Nanobody design against IMP cyclohydrolase

The target was IMP cyclohydrolase from Methanococcales.

Target sequence: MYIGRFLVLGKTDEGNPFVTYRVSSRSFPNRVAKVMNDETVAILPKDLEEMFKNPYITYNCVKLVGDVAVATNGSHTDIIADKIKLGLPIRDALSYSLLTMDYEKDDYNTPRIAVVITKDEAYMGYVTDSDVRIKKVELEAGKAYYLSVYEACKITEHQVISVTGKTAEEVTKFVMDYEEFEKPVTAATVLVKDGFKLATI

Starting nanobody, numbered sequentially rather than by an antibody scheme: QVQLVESGGALVQPGGSLRLSCAASGFTFDLAILRWYRQAPGKEREWVAGMFRYDGRTSYEDSVKGRFTISRDDARNTVYLQMNSLKPEDTAVYYCNVFIERDYWGQGTQVTVSS

A model of the two together, with the target as the first chain:
Amino acid sequence: MYIGRFLVLGKTDEGNPFVTYRVSSRSFPNRVAKVMNDETVAILPKDLEEMFKNPYITYNCVKLVGDVAVATNGSHTDIIADKIKLGLPIRDALSYSLLTMDYEKDDYNTPRIAVVITKDEAYMGYVTDSDVRIKKVELEAGKAYYLSVYEACKITEHQVISVTGKTAEEVTKFVMDYEEFEKPVTAATVLVKDGFKLATI
Amino acid sequence: QVQLVESGGALVQPGGSLRLSCAASGFTFDLAILRWYRQAPGKEREWVAGMFRYDGRTSYEDSVKGRFTISRDDARNTVYLQMNSLKPEDTAVYYCNVFIERDYWGQGTQVTVSS
């Protein structure tokens, strides 16, 4: 199944919350997730020299603000993180950011998807050309929701997978190697286990 | 909404210098790809210079290397193109471009290099 860029939000078997952002692409495989510093993961081109001549998408896909982690498929990562830093509740930070940024006005009207987690709470959100939704979700150990920009742009208990892995690296590999979803390119994970642990493939 | 406004285009003599500015609003610069393009009459728009804001890495079209410098001022949210040793073939409309998920273009500013 090809579902494009997507977020996986769940808990490990040990009950540690995580979110993984995976880029899947048939057309644009020249992307890599890179840890930029202790608080930021970005999606970048593998060959930076090529991007100066041609259009290419770069953005932060993960940002950490205190005890809050934000993961998205675009530049709304920064906007959500900024509102959380200013003290807005997570629901409101998601709502204002998604409404203000709106869906991507590209040829496909690409949705903006988002996940925000703490050690205790998890939120999912999206904006499309016709819908906006923000929902606080409950997580079950060993299971995860998925939310994509294409067919699976929904927050539903019908989009739940069983997950394995104890470390951020192992969870990232599990999501990258998840065979039911085609054309993996790169992934980034934030895991809540004695603070935040970041990993990329 | 991303908005870009170029300024600084002028008529200059060959060998002269000129600095173009592009005031930007409505985005963060962290991971922006900053570019300058130009379009001479009857020709296609061509890439001139680029910068990856994150690490400041730059790249230039061969015909402008050593003469043009792209730079930025984060406090003013402005991108610059310093053009030195200008030649008649540099005559064009110069466009600022910022890429964040899609292209954003300014309106262009005319540079004319002529005796």
């Amino acid at each position: 199944m090809y579902i494009g860029r997507f977020l996986v939000l769940g808990k490990t078997d040990e009950g540690n919350p995580f979110v993984t952002y995976r880029v899947s692409s048939r057309s644009f495989p020249n992307r890599v997730a890179k840890v930029m510093n202790d608080e930021t993961v970005a999606i970048l081109p593998k060959d930076l020299e090529e991007m100066f001549k041609n259009p290419y998408i770069t953005y932060n896909c993960v940002k950490l603000v205190g005890d809050v982690a934000v993961a998205t498929n675009g530049s709304h990562t920064d906007i959500i993180a900024d509102k959380i830093k200013l003290g807005l509740p997570i629901r409101d930070a998601l709502s204002y950011s998604l409404l203000t940024m709106d869906y991507e006005k590209d040829d496909y009207n690409t949705p903006r998807i988002a996940v925000v987690i703490t050690k205790d709470e998890a939120y999912m959100g999206y904006v499309t050309d016709s819908d906006v939704r923000i929902k606080k979700v409950e997580l079950e150990a060993g299971k995860a929701y998925y939310l994509s920009v294409y067919e699976a742009c929904k927050i539903t208990e019908h989009q739940v997978i069983s997950v394995t892995g104890k470390t951020a690296e192992e969870v990232t590999k599990f999501v990258m190697d998840y065979e039911e979803f085609e054309k993996p390119v790169t992934a980034a994970t934030v895991l809540v286990k004695d603070g935040f642990k970041l990993a990329t493939i | 909404q991303v908005q870009l406004v170029e300024s600084g285009g002028a008529l200059v003599q060959p060998g002269g210098s000129l600095r173009l500015s592009c005031a930007a609003s409505g985005f963060t610069f962290d991971l922006a790809i900053l570019r300058w393009y130009r379009q001479a009459p009857g020709k296609e728009r061509e890439w001139v210079a680029g910068m990856f804001r994150y690490d400041g890495r730059t790249s230039y079209e061969d015909s402008v290397k050593g003469r043009f410098t792209i730079s930025r001022d984060d406090a003013r949210n402005t991108v610059y193109l310093q053009m030195n040793s200008l030649k008649p073939e540099d005559t064009a409309v110069y466009y600022c471009n910022v890429f964040i998920e899609r292209d954003y273009w300014g309106q262009g500013t005319q540079v004319t290099v002529s005796s």

All structures and effects on binding described here were computed, and none was measured.

The first variant put tyrosine in place of Glu101 in the binder's CDR3 and was predicted to be beneficial. The glutamate had hydrogen-bonded to the target's Ser75 and formed a salt bridge with Arg112, but lay near the like charge of Glu104. Tyrosine instead rested against the target's Ile79 and Met101. Relief of repulsion and new nonpolar contact may have outweighed the lost polar bonds. This variant became the template.

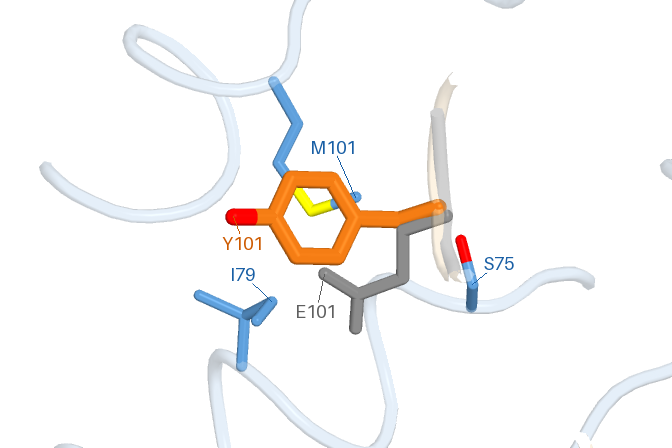
Tyrosine in place of Glu101 near the target's Ser75, Ile79 and Met101, with the old side chain gray, the new one orange and target residues blue. Dashes in these pictures mark polar contacts in a single prediction; the description keeps to bonds found in a majority of the models.

Leucine in place of the binder's Phe52 (CDR2), with tryptophan in place of Phe99 (CDR3), ranked far lower. The ring at 52 had covered the target's Leu44, Pro45, Leu48, Met51 and Thr58, while Phe99 had lain against Pro55 and Tyr56. The variant could not be placed reliably on the target, and neither change could be singled out as the cause.

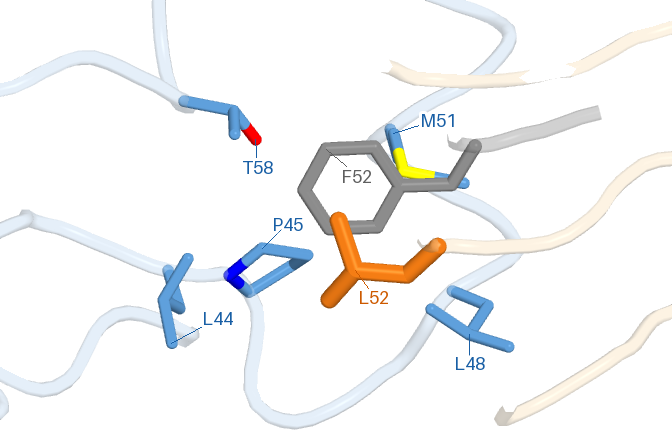
Leucine in place of binder Phe52, with the target's Leu44, Pro45, Leu48, Met51 and Thr58.

Serine in place of Asp55 in CDR2 gave a large predicted loss, with no dependable binding pose. The aspartate had made no consistent contact with the target, so the contacts did not explain this result.

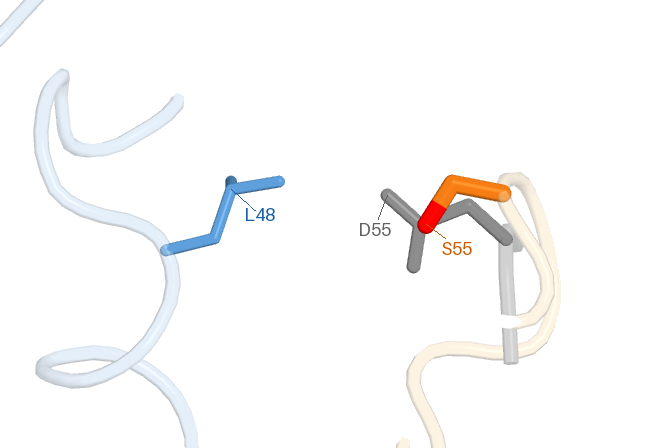
Serine in place of Asp55, with the target's Leu48.

Histidine in place of Arg35 (CDR1) and valine in place of Tyr54 (CDR2) were together predicted to be strongly deleterious. Arg35 had lain against the target's Phe52 and hydrogen-bonded to its backbone, and Tyr54 had touched Met36. The shorter replacements may have failed to reach these partners, though the pose was too uncertain to tell.

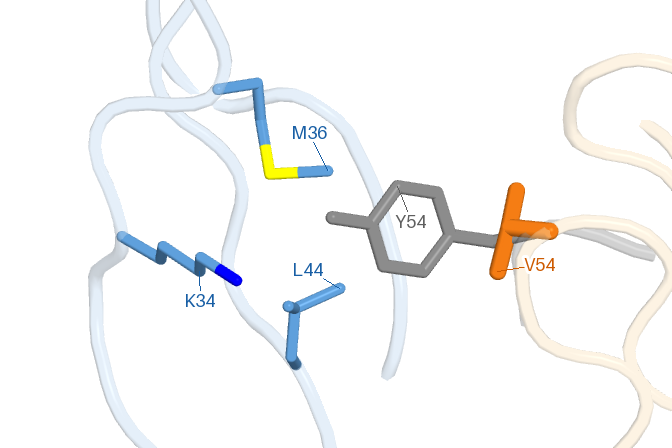
Valine in place of Tyr54, with the target's Lys34, Met36 and Leu44.

A variant with leucine in place of the binder's Phe52 and aspartate in place of Arg57, both in CDR2, ranked higher and became the template. The binder shifted, bringing Leu52 against the target's Lys34, Met51 and Phe52. Asp57 kept the arginine's contact with Leu48 and added a salt bridge to the target's Lys34, so the charge reversal may have helped. Leucine was evidently acceptable at 52, which cast suspicion on tryptophan at 99 in the earlier pairing.

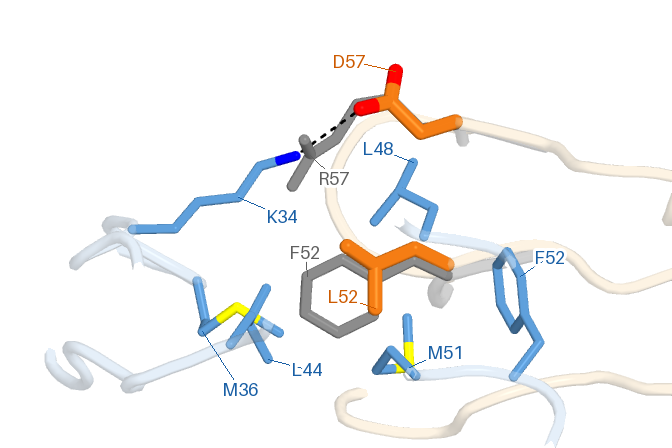
Leucine at 52 and aspartate at 57, with the target's Lys34, Met36, Leu44, Leu48, Met51 and Phe52.

Phenylalanine in place of Arg35, combined with tryptophan in place of Phe99, brought a large predicted loss and no credible pose. Arg35 had touched the target's Phe52 and Pro55, and a phenyl ring could not reproduce its hydrogen bond to the Phe52 backbone. Tryptophan may also have been too bulky where Phe99 met the target's Pro55 and Tyr56.

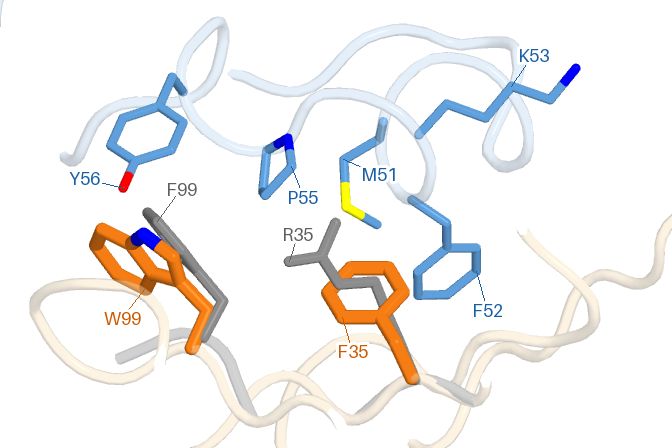
Phenylalanine at 35 and tryptophan at 99, with the target's Met51, Phe52, Lys53, Pro55 and Tyr56.

The next variant had phenylalanine in place of Leu31 (CDR1), lysine in place of Leu52 and aspartate in place of Tyr101. It ranked far below the template and had no reliable pose. Leu31 had only grazed the target, but Leu52 had sat by its Lys34 and Tyr101 against its Asp78. Each new charge could therefore have met a like charge.

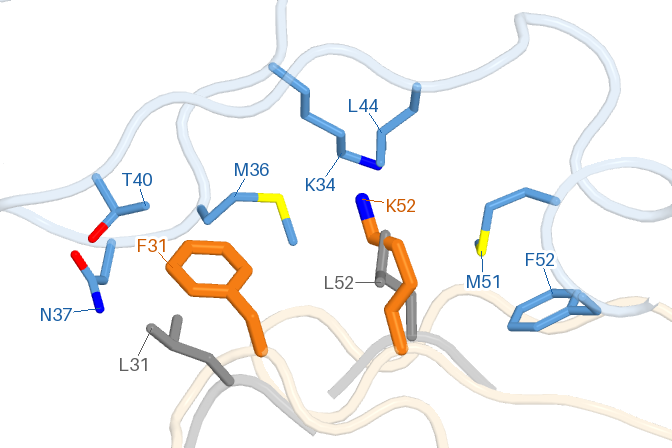
Lysine at 52 and phenylalanine at 31, with the target's Lys34, Met36, Asn37, Thr40, Leu44, Met51 and Phe52.

Histidine in place of Gly50 (CDR2), with glutamate in place of Leu52, was predicted to be strongly deleterious, leaving the pose unresolved. Gly50 had just brushed the target's Phe52, perhaps with little room for a side chain. Glutamate might have paired with the target's Lys34, but would also have brought charge against the nonpolar Met51 and Phe52.

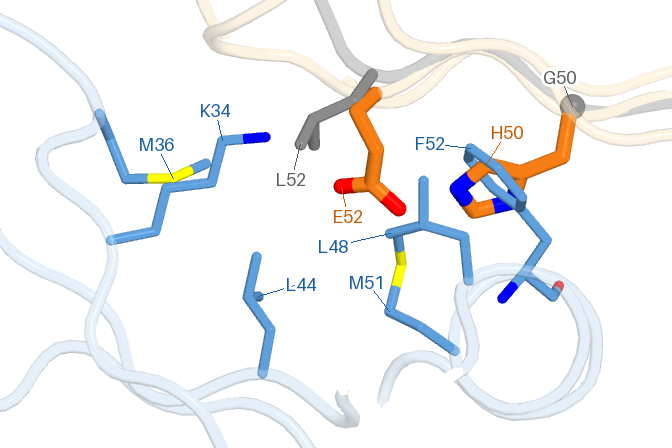
Glutamate at 52 and histidine at 50, with the target's Lys34, Met36, Leu44, Leu48, Met51 and Phe52.

Isoleucine in place of Leu31, valine in place of Leu52 and arginine in place of Tyr54 together ranked much lower, with no trustworthy pose. Leu31 had contributed little contact. Valine shortened the side chain facing the target's Met51 and Phe52, and arginine replaced a ring lying along its Val35, Met36 and Asn37. Either could have weakened the packing.

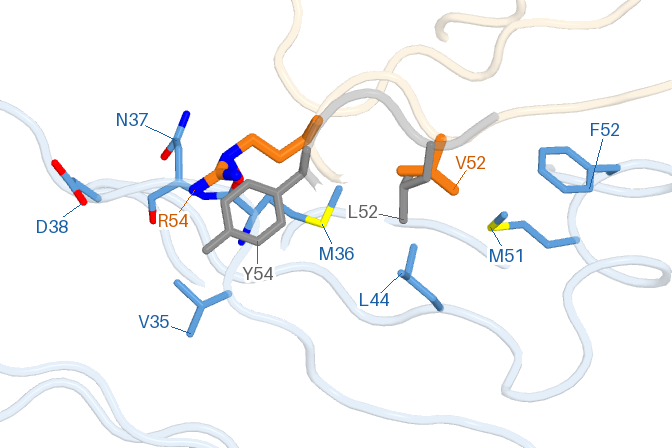
Valine at 52 and arginine at 54, with the target's Val35, Met36, Asn37, Asp38, Leu44, Met51 and Phe52.

Phenylalanine in place of Tyr54, with tryptophan in place of Phe99, produced a large predicted loss. The binder moved: Phe54 kept only Met36 of the tyrosine's target partners, and Leu52 left the target's Lys34. Trp99 still met the target's Pro55 and Tyr56, so its larger ring gained no new partner. Every variant containing it had fared poorly, although it was never tried alone.

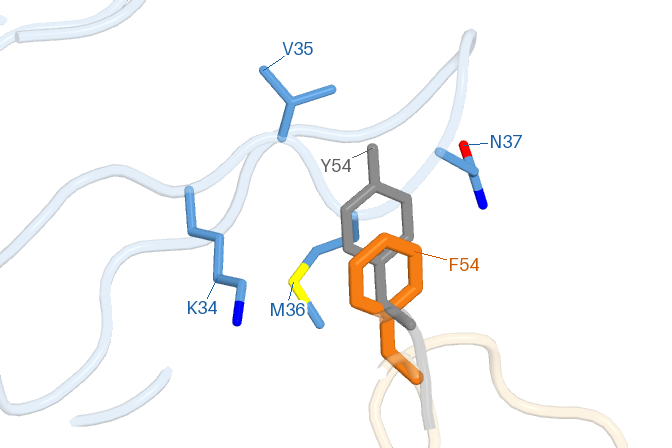
Phenylalanine in place of Tyr54, with the target's Lys34, Val35, Met36 and Asn37.

Serine in place of Phe29 (CDR1), phenylalanine in place of Tyr54 and serine in place of Asp55 gave a predicted gain, and the variant became the template. In a shifted pose, Phe54 nestled among the target's Met36, Leu44, Leu48 and Met51, a nonpolar patch suited to a ring without a hydroxyl. Leu52 gained contact with the target's Leu48, and Leu31 with its Tyr59. Position 55 gave up the salt bridge it had by then formed with Lys34, and Arg35 lost its backbone hydrogen bond. Both serines made only marginal contact, and Phe29 had made no lasting one. Phe54 and Ser55 had each appeared in lower-ranking variants, so their effects seemed to depend on context.

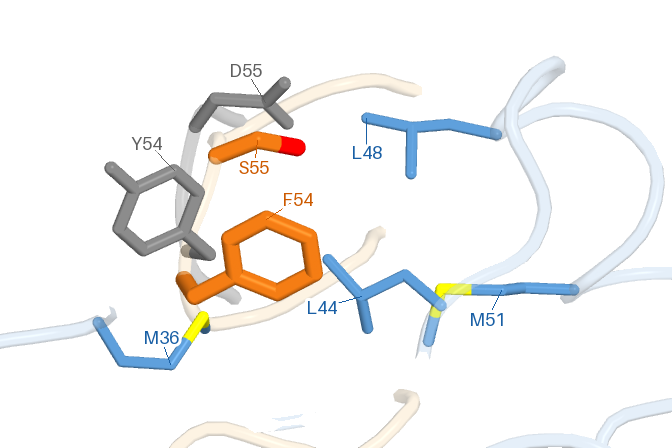
Phenylalanine at 54 and serine at 55, with the target's Met36, Leu44, Leu48 and Met51.

Tryptophan in place of Arg35, with valine in place of Asp57, was predicted to be beneficial and was carried forward as the template. In the shifted pose, both charged residues had only skimmed the target's Phe52, whereas both replacements packed against it. Enclosing that ring with nonpolar groups plausibly outweighed the loss of a hydrogen bond from the binder's Ser59 to the target's Glu49.

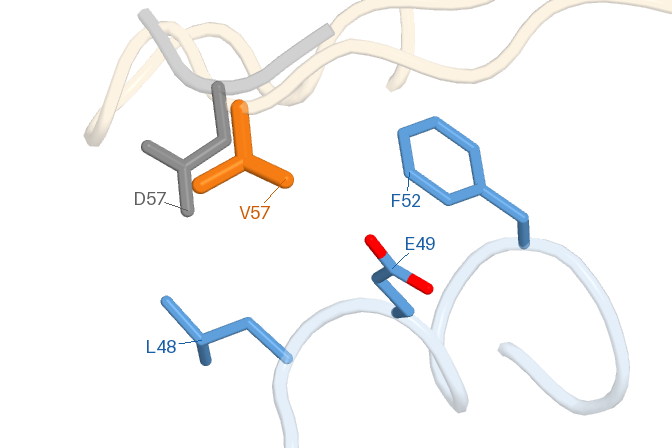
Valine in place of Asp57, with the target's Leu48, Glu49 and Phe52.

Phenylalanine in place of Trp35, tryptophan in place of Leu52 and valine in place of Phe99 ranked far lower, and no convincing pose emerged. Tryptophan may have crowded the space that Leu52 filled beside the target's Leu48, Met51 and Phe52. The smaller residues at 35 and 99 may have covered less of its Phe52, Pro55 and Tyr56.

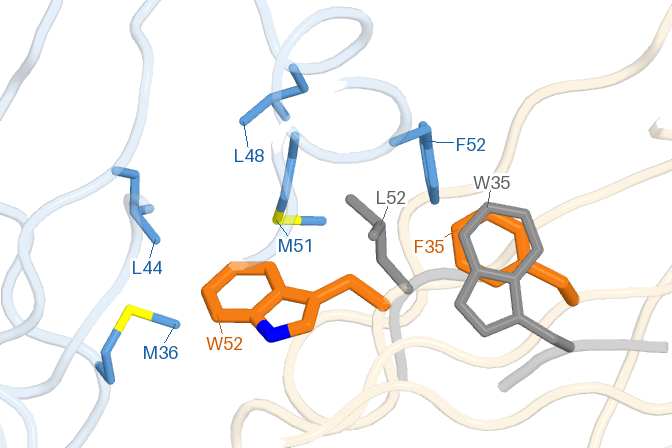
Tryptophan at 52 and phenylalanine at 35, with the target's Met36, Leu44, Leu48, Met51 and Phe52.

Lysine in place of Ile33 (CDR1) and asparagine in place of Tyr101 led to a large predicted loss. Lys33 hydrogen-bonded to the target's Thr58 and the Pro55 backbone, but abandoned the isoleucine's packing on Met51 and Phe52. Tyr101 had by now lain against the target's Tyr59 and Ser75 and hydrogen-bonded to Asp78, while asparagine held no stable contact. The new hydrogen bonds apparently did not make up for these losses.

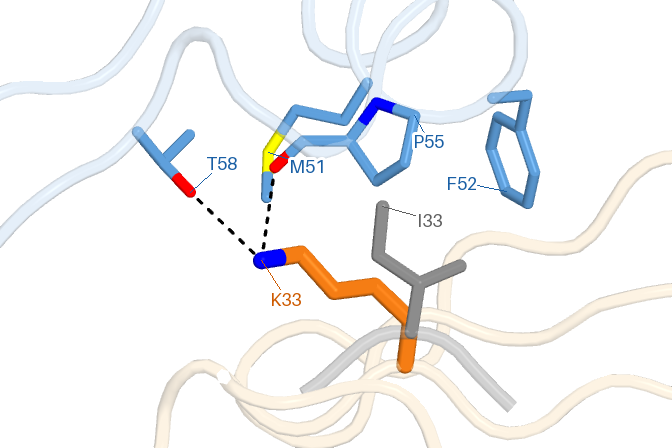
Lysine in place of Ile33, with the target's Met51, Phe52, Pro55 and Thr58.

Tyrosine in place of Trp35, with isoleucine in place of Leu52, was predicted to be neutral, and the template was retained. Tyr35 still met the target's Phe52, and Ile52 kept Leu48, Met51 and Phe52, while the binder's Val57 traded Phe52 for Leu48. These conservative changes seemed to preserve the packing.

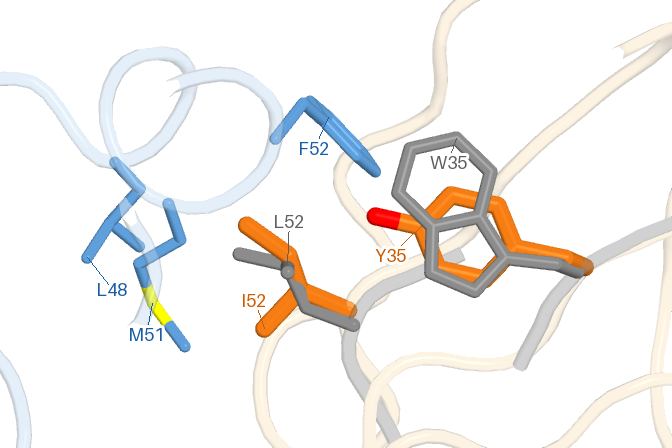
Isoleucine at 52 and tyrosine at 35, with the target's Leu48, Met51 and Phe52.

The best design carried Ser29, Trp35, Leu52, Phe54, Ser55, Val57 and Tyr101. It ranked far above the starting nanobody and had a confidently predicted interface.

Final sequence: QVQLVESGGALVQPGGSLRLSCAASGFTSDLAILWWYRQAPGKEREWVAGMLRFSGVTSYEDSVKGRFTISRDDARNTVYLQMNSLKPEDTAVYYCNVFIYRDYWGQGTQVTVSS

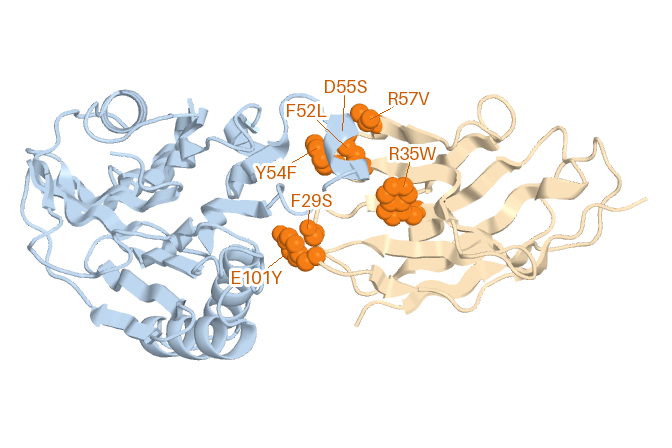
The final complex, with the target pale blue, the binder pale orange and side chains that differ from the start as orange spheres.

Overall, the predictions favored a largely nonpolar binder surface around the target's Leu48, Met51 and Phe52. This meant isoleucine at binder position 33, tryptophan or tyrosine at 35, leucine or isoleucine at 52 and valine at 57, with Phe54 extending to the target's Met36 and Leu44. Alongside these, the favored design had Leu31 on the target's Thr58, Tyr59 and Asn60, Phe99 on Pro55 and Tyr56, and Tyr101 on Tyr59 and Ser75 with a hydrogen bond to Asp78.

The predictions argued against charge at binder positions 33, 52 and 54, tryptophan at 52 or 99, and small polar or acidic residues at 101. Most of these warnings came from combined changes, so they were less certain for any single residue.